User: How does a binder cover greasy side chains without stranding the polar groups among them? That is the problem on this 2'-5' RNA ligase from Sphingomonas, where the site mixes aromatic, aliphatic and acidic residues. The binder is a nanobody, numbered sequentially like the target.

Target: MPDAPDTRLYLFAMLPEGVGDHLAVSNDIEPALPGLRLVSTARRHITLANLSAIDVPEDYRIQLAHWVMATVPPFAFRVVFDQLVASARNTLLKASQPLVGALEAQNHILDMLRHYGLDLPDKATPTPHVTLGYGHRDAGGVQPIDGISWLVDELVLVRSWHGRTWHEELGRWKLPMRQSAVA

Starting nanobody: QVKLEESGGGSVQAGGSLRLSCAASGHTGFRIAMGWFRQVPGKEREGVARIVIITGKTWYADSVRDRFTISQDNAKNTVYLQMNSLKLEDTAIYYCTLIEGTPNPRRPPNEVWGQGTQVTVSS

The predicted pose of the binder on its target:
């Protein structure tokens, strides 16, 4: 069956609610947010994989994601975001240093989905970031902030509808911890 | 209920060939992947080969690569395992497996197993 028009399928890491609230107040970025249409704290996320835009029925893509995440999930990983990046379209939380753990998890997800026959392009795993809001807030630029860090130990599969600001949770998986070489 | 009907097992001399078949019938969902595991009594099951139905992508265990070939006939909901250059260590019970997708997108796929067919390789 063809996919419904204007739907998208993603693997997200949701921000813990306390982290999102602390970010808003701790780095004095509130003055930089007026004029943006803010993403609610409950919807803030890191996109790990975009399972959209290939000619495979949505039901197969959903079930393959369930199968991969149940059998060969990536390990949990830590993120650190220390930049506020404004552009003409949005304001993002980004990292000044490569997020090695997140990149390893994204490569694992891409490799496993491809191994099971879902030939996603490399761009299906975008550079990790958090969208804080949409709209223009100045000429743009990069503003350093105090680093915000947490452990990503859970992924969700969501369906989102373009043109509507809601999404549907389809699956949720706790990520295993990498075992130490000393342990 | 989904059922897997296995056939093609038996005895053969080392160096010989066998072809296993597995037909899926009855269903509430759709076929995602089919394949075989094998088990020597007293040992753990090991994966042998798998095919993803919609893409045709295959996977093989290293121990059988280049000797075994998995293929499908989707009109008959059937997969085949062509086993060539059989060795004594290929002797095992071979189980067909199916990963069946569910109509509810919030539920994981079902894993379905056949009853197994004996393959015996002799010198």
């Amino acid at each position: 069956m063809p996919d419904a028009p204007d739907t998208r399928l993603y693997l997200f890491a949701m921000l813990p609610e306390g982290v999102g609230d602390h970010l808003a107040v701790s780095n004095d970025i509130e003055p930089a947010l007026p004029g943006l249409r803010l993403v609610s704290t409950a919807r803030r996320h890191i996109t790990l994989a975009n399972l959209s835009a290939i000619d495979v029925p949505e039901d197969y893509r959903i079930q393959l994601a369930h199968w991969v995440m149940a059998t060969v999930p990536p390990f949990a990983f830590r993120v650190v975001f220390d930049q506020l990046v404004a552009s003409a379209r949005n304001t993002l939380l980004k990292a000044s240093q490569p997020l090695v753990g997140a990149l390893e998890a994204q490569n694992h997800i891409l490799d496993m989905l491809r191994h099971y026959g879902l030939d996603l392009p490399d761009k299906a795993t975008p550079t990790p970031h958090v969208t804080l809001g949409y709209g223009h807030r100045d000429a743009g630029g990069v503003q350093p902030i105090d680093g915000i860090s947490w452990l990503v130990d859970e992924l969700v599969l969501v369906r989102s509808w373009h043109g509507r600001t809601w999404h549907e949770e389809l699956g949720r998986w706790k990520l295993p911890m990498r075992q130490s070489a000393v342990a | 209920q989904v059922k897997l009907e296995e056939s093609g097992g038996g005895s053969v001399q080392a160096g010989g060939s066998l072809r296993l078949s597995c037909a899926a019938s009855g269903h509430t969902g759709f076929r995602i992947a089919m394949g075989w595991f094998r088990q020597v009594p007293g040992k753990e099951r090991e994966g042998v080969a798998r095919i993803v139905i919609i893409t045709g992508k295959t996977w093989y265990a290293d121990s059988v690569r280049d000797r075994f070939t998995i293929s499908q006939d989707n009109a008959k909901n059937t997969v085949y395992l062509q086993m060539n250059s059989l060795k004594l260590e290929d002797t095992a019970i071979y189980y067909c497996t199916l990963i069946e997708g569910t109509p509810n997108p919030r539920r994981p796929p079902n894993e379905v197993w056949g009853q197994g067919t004996q393959v015996t390789v002799s010198s």

Reply: It needs to match both shape and polarity. Here the nanobody's CDR1 faces the target's helix around Y60, CDR2 reaches H115 and Y116, and CDR3 runs from W67 to the strand carrying E168. All structures and outcomes here are computed predictions, untested by experiment.

User: Is the interaction likely to be reinforced by I99L+P108G, in CDR3?

Reply: Yes, likely reinforced, and this variant becomes the current lead. Leucine rests against the target's W67 as isoleucine does, and position 108 still only grazes the target's Q63 and H66. The contacts don't explain the gain or show which substitution matters.

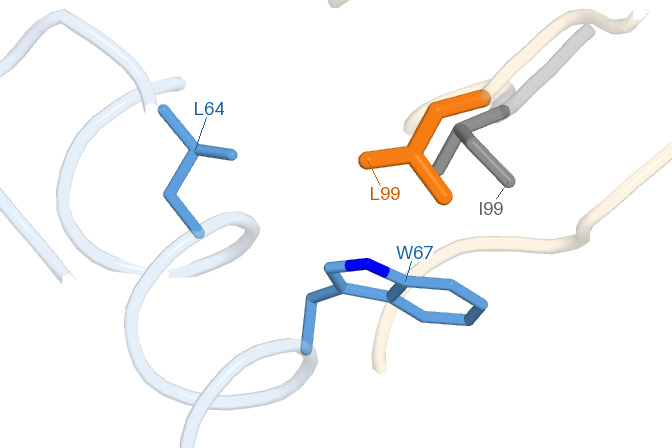
I99L near the target's L64 and W67, with the old side chain gray, the new one orange and target residues blue. The close-ups each come from a single predicted structure, whose polar contacts are dashed; the text goes by what most predictions agree on, which may be fewer bonds.

User: Is G101L, also in CDR3, an upgrade?

Reply: No, a large predicted downgrade. Glycine skims the target's Q63, while leucine presses against both Y60 and Q63. The binder's R106 gains a backbone hydrogen bond, but its F30 loses the target's D59, I32 loses Q63, and R50 loses a hydrogen bond to H115. The added bulk probably displaces neighbouring contacts.

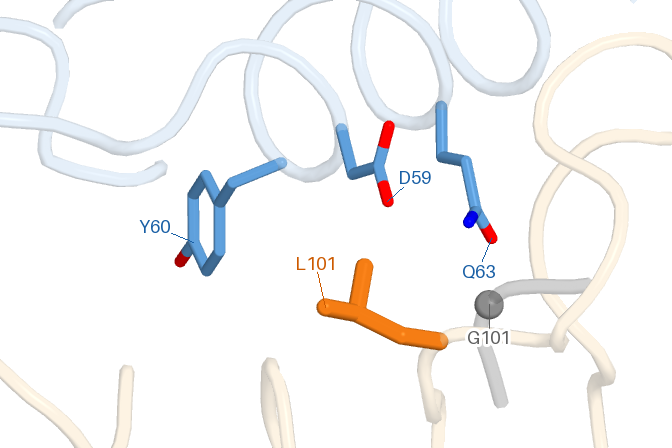
G101L beside the target's D59, Y60 and Q63.

User: Does P105G+P109A improve binding?

Reply: No, predicted binding is far worse, and the variant has no reliable placement. In the lead, P105 lies against the target's I62 and L170 and hydrogen-bonds through its backbone to H66, while P109 covers Q63 and W67. Losing both rings plausibly removes nonpolar surface and loosens CDR3.

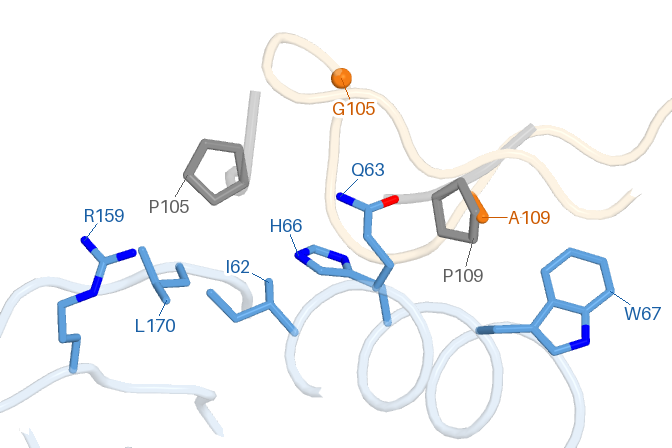
P105G+P109A laid onto the earlier design's pose, with the target's I62, Q63, H66, W67, R159 and L170.

User: How does I32V+G101L alter the way the binder recognises the target?

Reply: Predicted recognition worsens sharply, leaving the binding mode uncertain. Valine shortens a CDR1 side chain that touches the target's Y60, Q63 and L64 in the lead. G101L is already damaging alone, so valine's own effect is unclear.

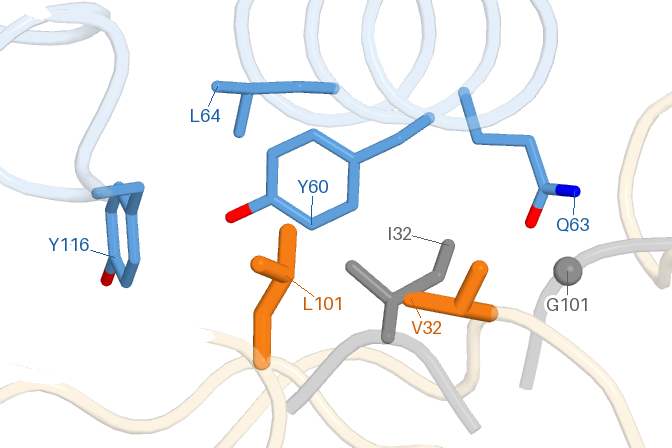
I32V+G101L with the target's Y60, Q63, L64 and Y116.

User: Is L99R likely to reinforce the interaction?

Reply: No, likely badly undermined, with no dependable pose. Leucine gives the target's W67 a compact nonpolar partner. Arginine can pair with aromatic rings, but its length and charge seem to fit poorly here.

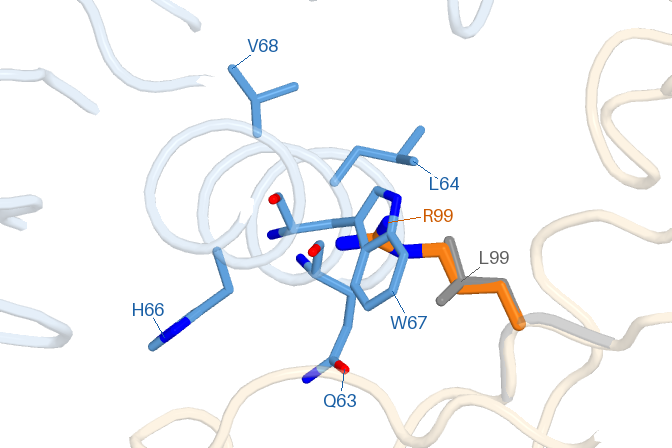
L99R laid onto the earlier design's pose, near the target's Q63, L64, H66, W67 and V68.

User: Is R106A, in CDR3, an upgrade?

Reply: No, a predicted downgrade. Arginine forms a salt bridge with the target's E168, hydrogen-bonds to the E169 backbone and leans on L170. Alanine keeps L170 and adds a backbone hydrogen bond to H66, while the binder's T102 gains a hydrogen bond to Q63. These apparently cannot replace arginine's hold on the strand.

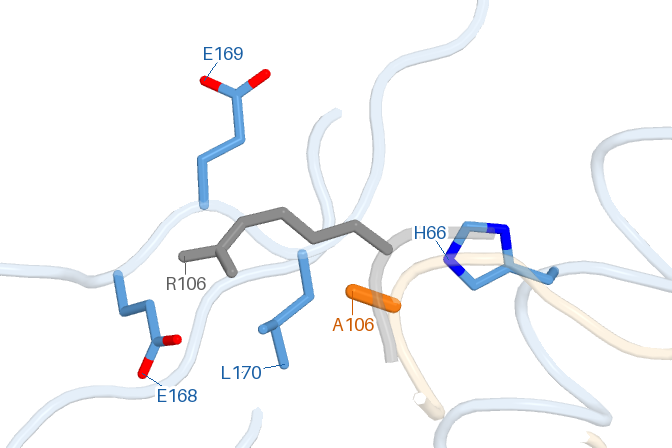
R106A with the target's H66, E168, E169 and L170.

User: Does I32L improve binding?

Reply: Yes, in the prediction, and it joins the current lead. Both isomers touch the target's Y60, Q63 and L64. Leucine branches farther from the backbone and may sit more comfortably, though the contacts don't distinguish them.

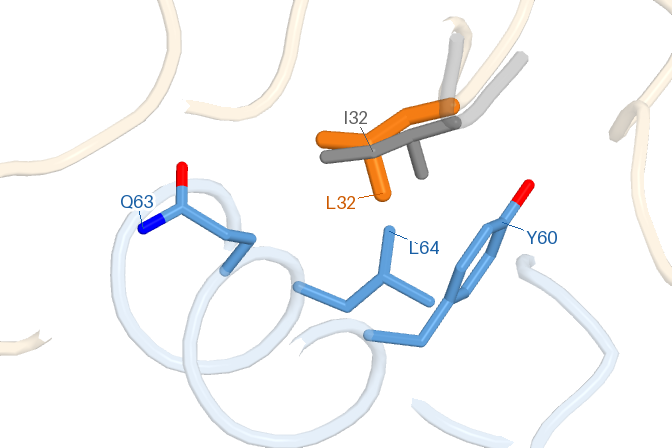
I32L against the target's Y60, Q63 and L64.

User: How does W59F+L99Y alter recognition?

Reply: Modelled recognition worsens. In CDR2, phenylalanine keeps tryptophan's contact with the target's H115, and in CDR3 tyrosine still meets W67. The binder's L32 and A33 now reach W67, but E111 loses it, R50 stops nestling against H115, and R31 loses its backbone hydrogen bond to the target's Y60. Either substitution could drive this rearrangement.

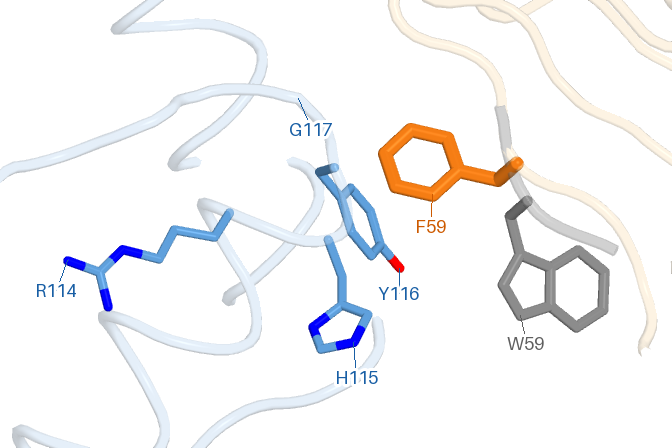
W59F near the target's R114, H115, Y116 and G117.

User: Is the interaction likely to be reinforced by F30G+R107G?

Reply: No, likely severely undermined, and no trustworthy pose emerges. In the lead, CDR1's F30 covers the target's D59, Y60 and Q63, and the backbone of CDR3's R107 hydrogen-bonds to Q63. Glycine removes the ring and may loosen that backbone, but the effects cannot be separated.

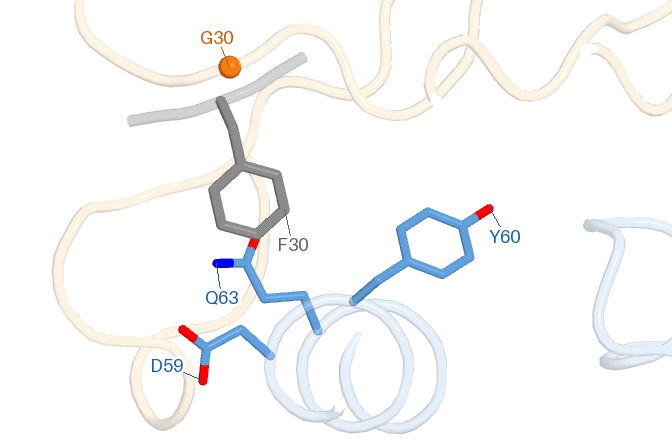
F30G with the target's D59, Y60 and Q63.

User: Is I53K+L99Q an upgrade?

Reply: No, a steep predicted downgrade. In the lead, CDR2's I53 brushes the target's Y60 and L99 rests on W67. Neither replacement holds a lasting contact, and the binder's R50, P109 and E111 also lose packing. This fits a nonpolar preference at 99, although the lysine may contribute.

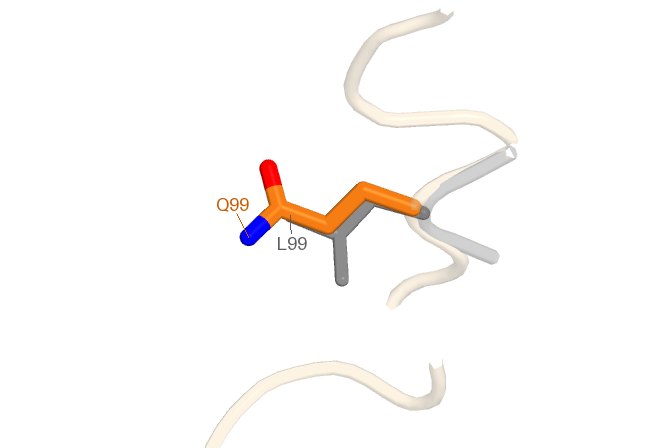
L99Q with the old binder laid onto the new pose, where no target residue is close enough to draw.

User: Does V52M+N110Y improve binding?

Reply: Yes, predicted binding improves, and both substitutions enter the current lead. In CDR2, valine touches the target's Y116, while the longer methionine also reaches L64. Position 110 in CDR3 makes no persistent target contact before or after. Methionine's reach is a plausible explanation, but tyrosine could act indirectly.

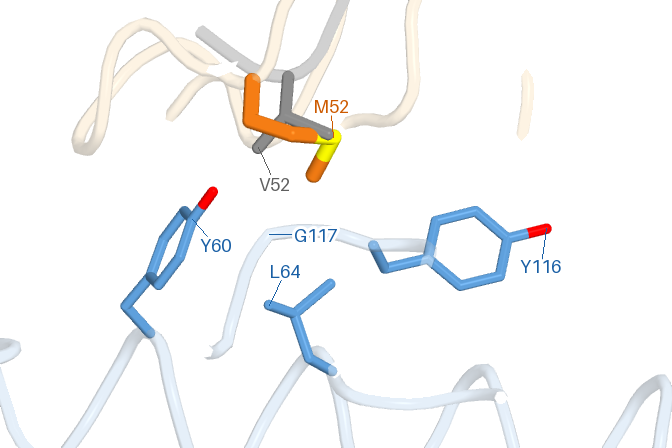
V52M with the target's Y60, L64, Y116 and G117.

User: How does F30S+G101T alter recognition?

Reply: Predicted recognition worsens greatly. Serine only grazes the target's Y60, giving up phenylalanine's broad coverage, while threonine presses on Q63. The binder's L32 and R107 lose their Q63 contacts, and P105 loses the target's L170. Lost aromatic surface and crowding at 101 may both matter.

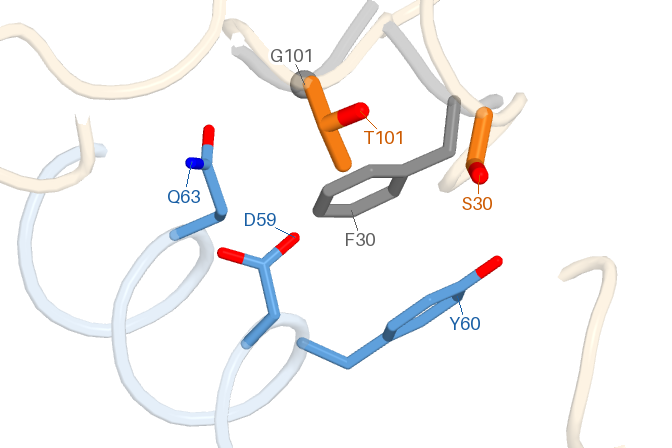
F30S+G101T beside the target's D59, Y60 and Q63.

User: Is L32I+G108P likely to reinforce the interaction?

Reply: No, likely undermined. Both substitutions restore starting residues. Isoleucine keeps leucine's contacts with the target's Y60 and Q63 and adds L64, which leucine no longer touches in this lead. Proline settles against H66, which glycine only skims. The contacts don't explain the decline, though it agrees with the earlier preference for leucine at 32.

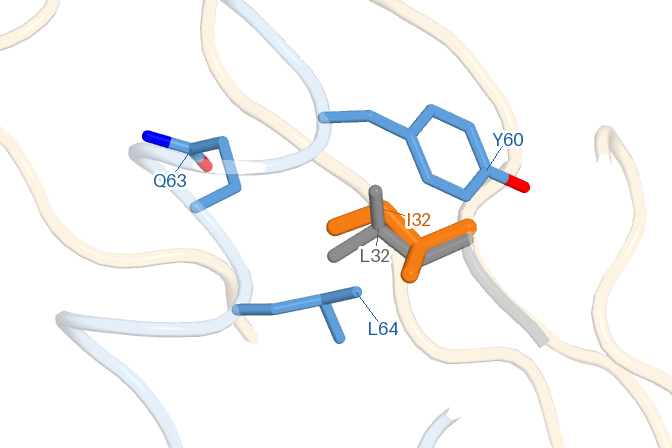
L32I with the target's Y60, Q63 and L64.

User: Is R106G+P109A an upgrade?

Reply: No, a major predicted downgrade, without a credible pose. The variant removes the arginine that pairs with the target's E168 and the proline that covers Q63 and W67. The drop exceeds that for R106A in an earlier lead, perhaps reflecting glycine's flexibility, the missing proline or both.

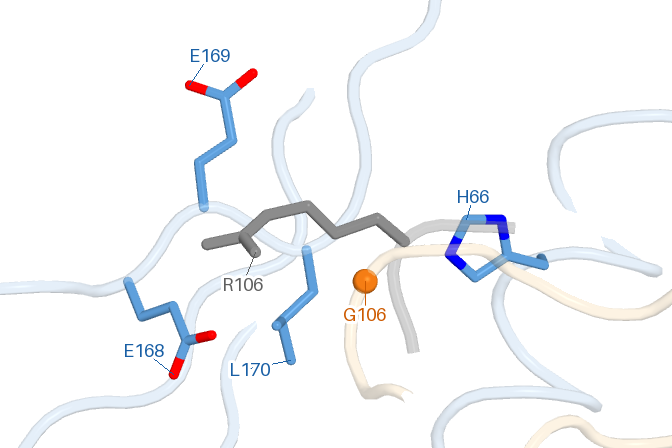
R106G near the target's H66, E168, E169 and L170.

User: Does R50L+R106E improve binding?

Reply: No, it makes predicted binding much worse. In CDR2, leucine keeps the target's Y116 but loses arginine's packing and hydrogen bonds with H115. Glutamate at 106 still touches the target's L170, but puts a negative charge beside E168 in place of the salt bridge. Repulsion and lost hydrogen bonds probably both contribute.

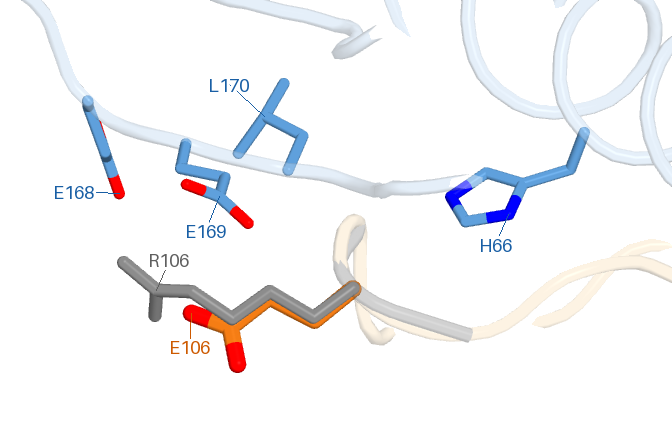
R106E with the target's H66, E168, E169 and L170.

User: Which design comes out best, and what does this target want?

Reply: The best carries I32L+V52M+I99L+P108G+N110Y. It is predicted to be far better than the start, with a confidently modelled interface.

Final nanobody: QVKLEESGGGSVQAGGSLRLSCAASGHTGFRLAMGWFRQVPGKEREGVARIMIITGKTWYADSVRDRFTISQDNAKNTVYLQMNSLKLEDTAIYYCTLLEGTPNPRRGPYEVWGQGTQVTVSS

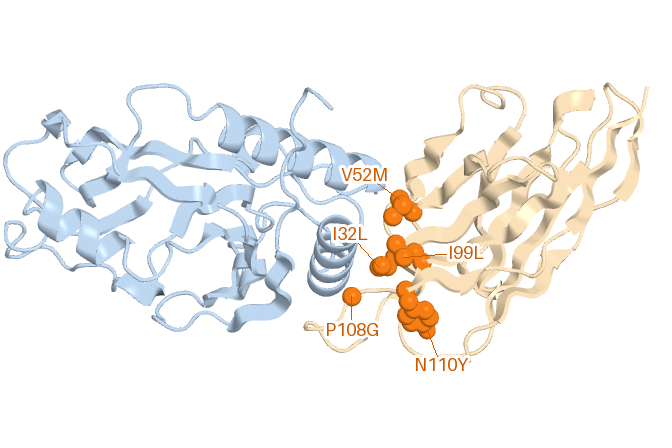
The whole final complex, with the target pale blue, the binder pale orange and side chains that differ from the start as orange spheres.

The predictions favor nonpolar cover for the target's helical face: aromatic F30 and aliphatic L32 at its Y60 and Q63, L99 at its W67, and M52 between its L64 and Y116. They also favor keeping the binder's P105 and P109 against that helix, positively charged R106 opposite the target's E168, and R50 hydrogen-bonded to the target's H115. Single substitutions support the choices at 32, 99, 101 and 106, while the rest depend on paired changes.

They disfavor bulk in place of the binder's G101, arginine and probably other polar side chains at 99, and a small or acidic residue at 106. Extra contact at one position is no gain in itself, especially when it costs contacts elsewhere.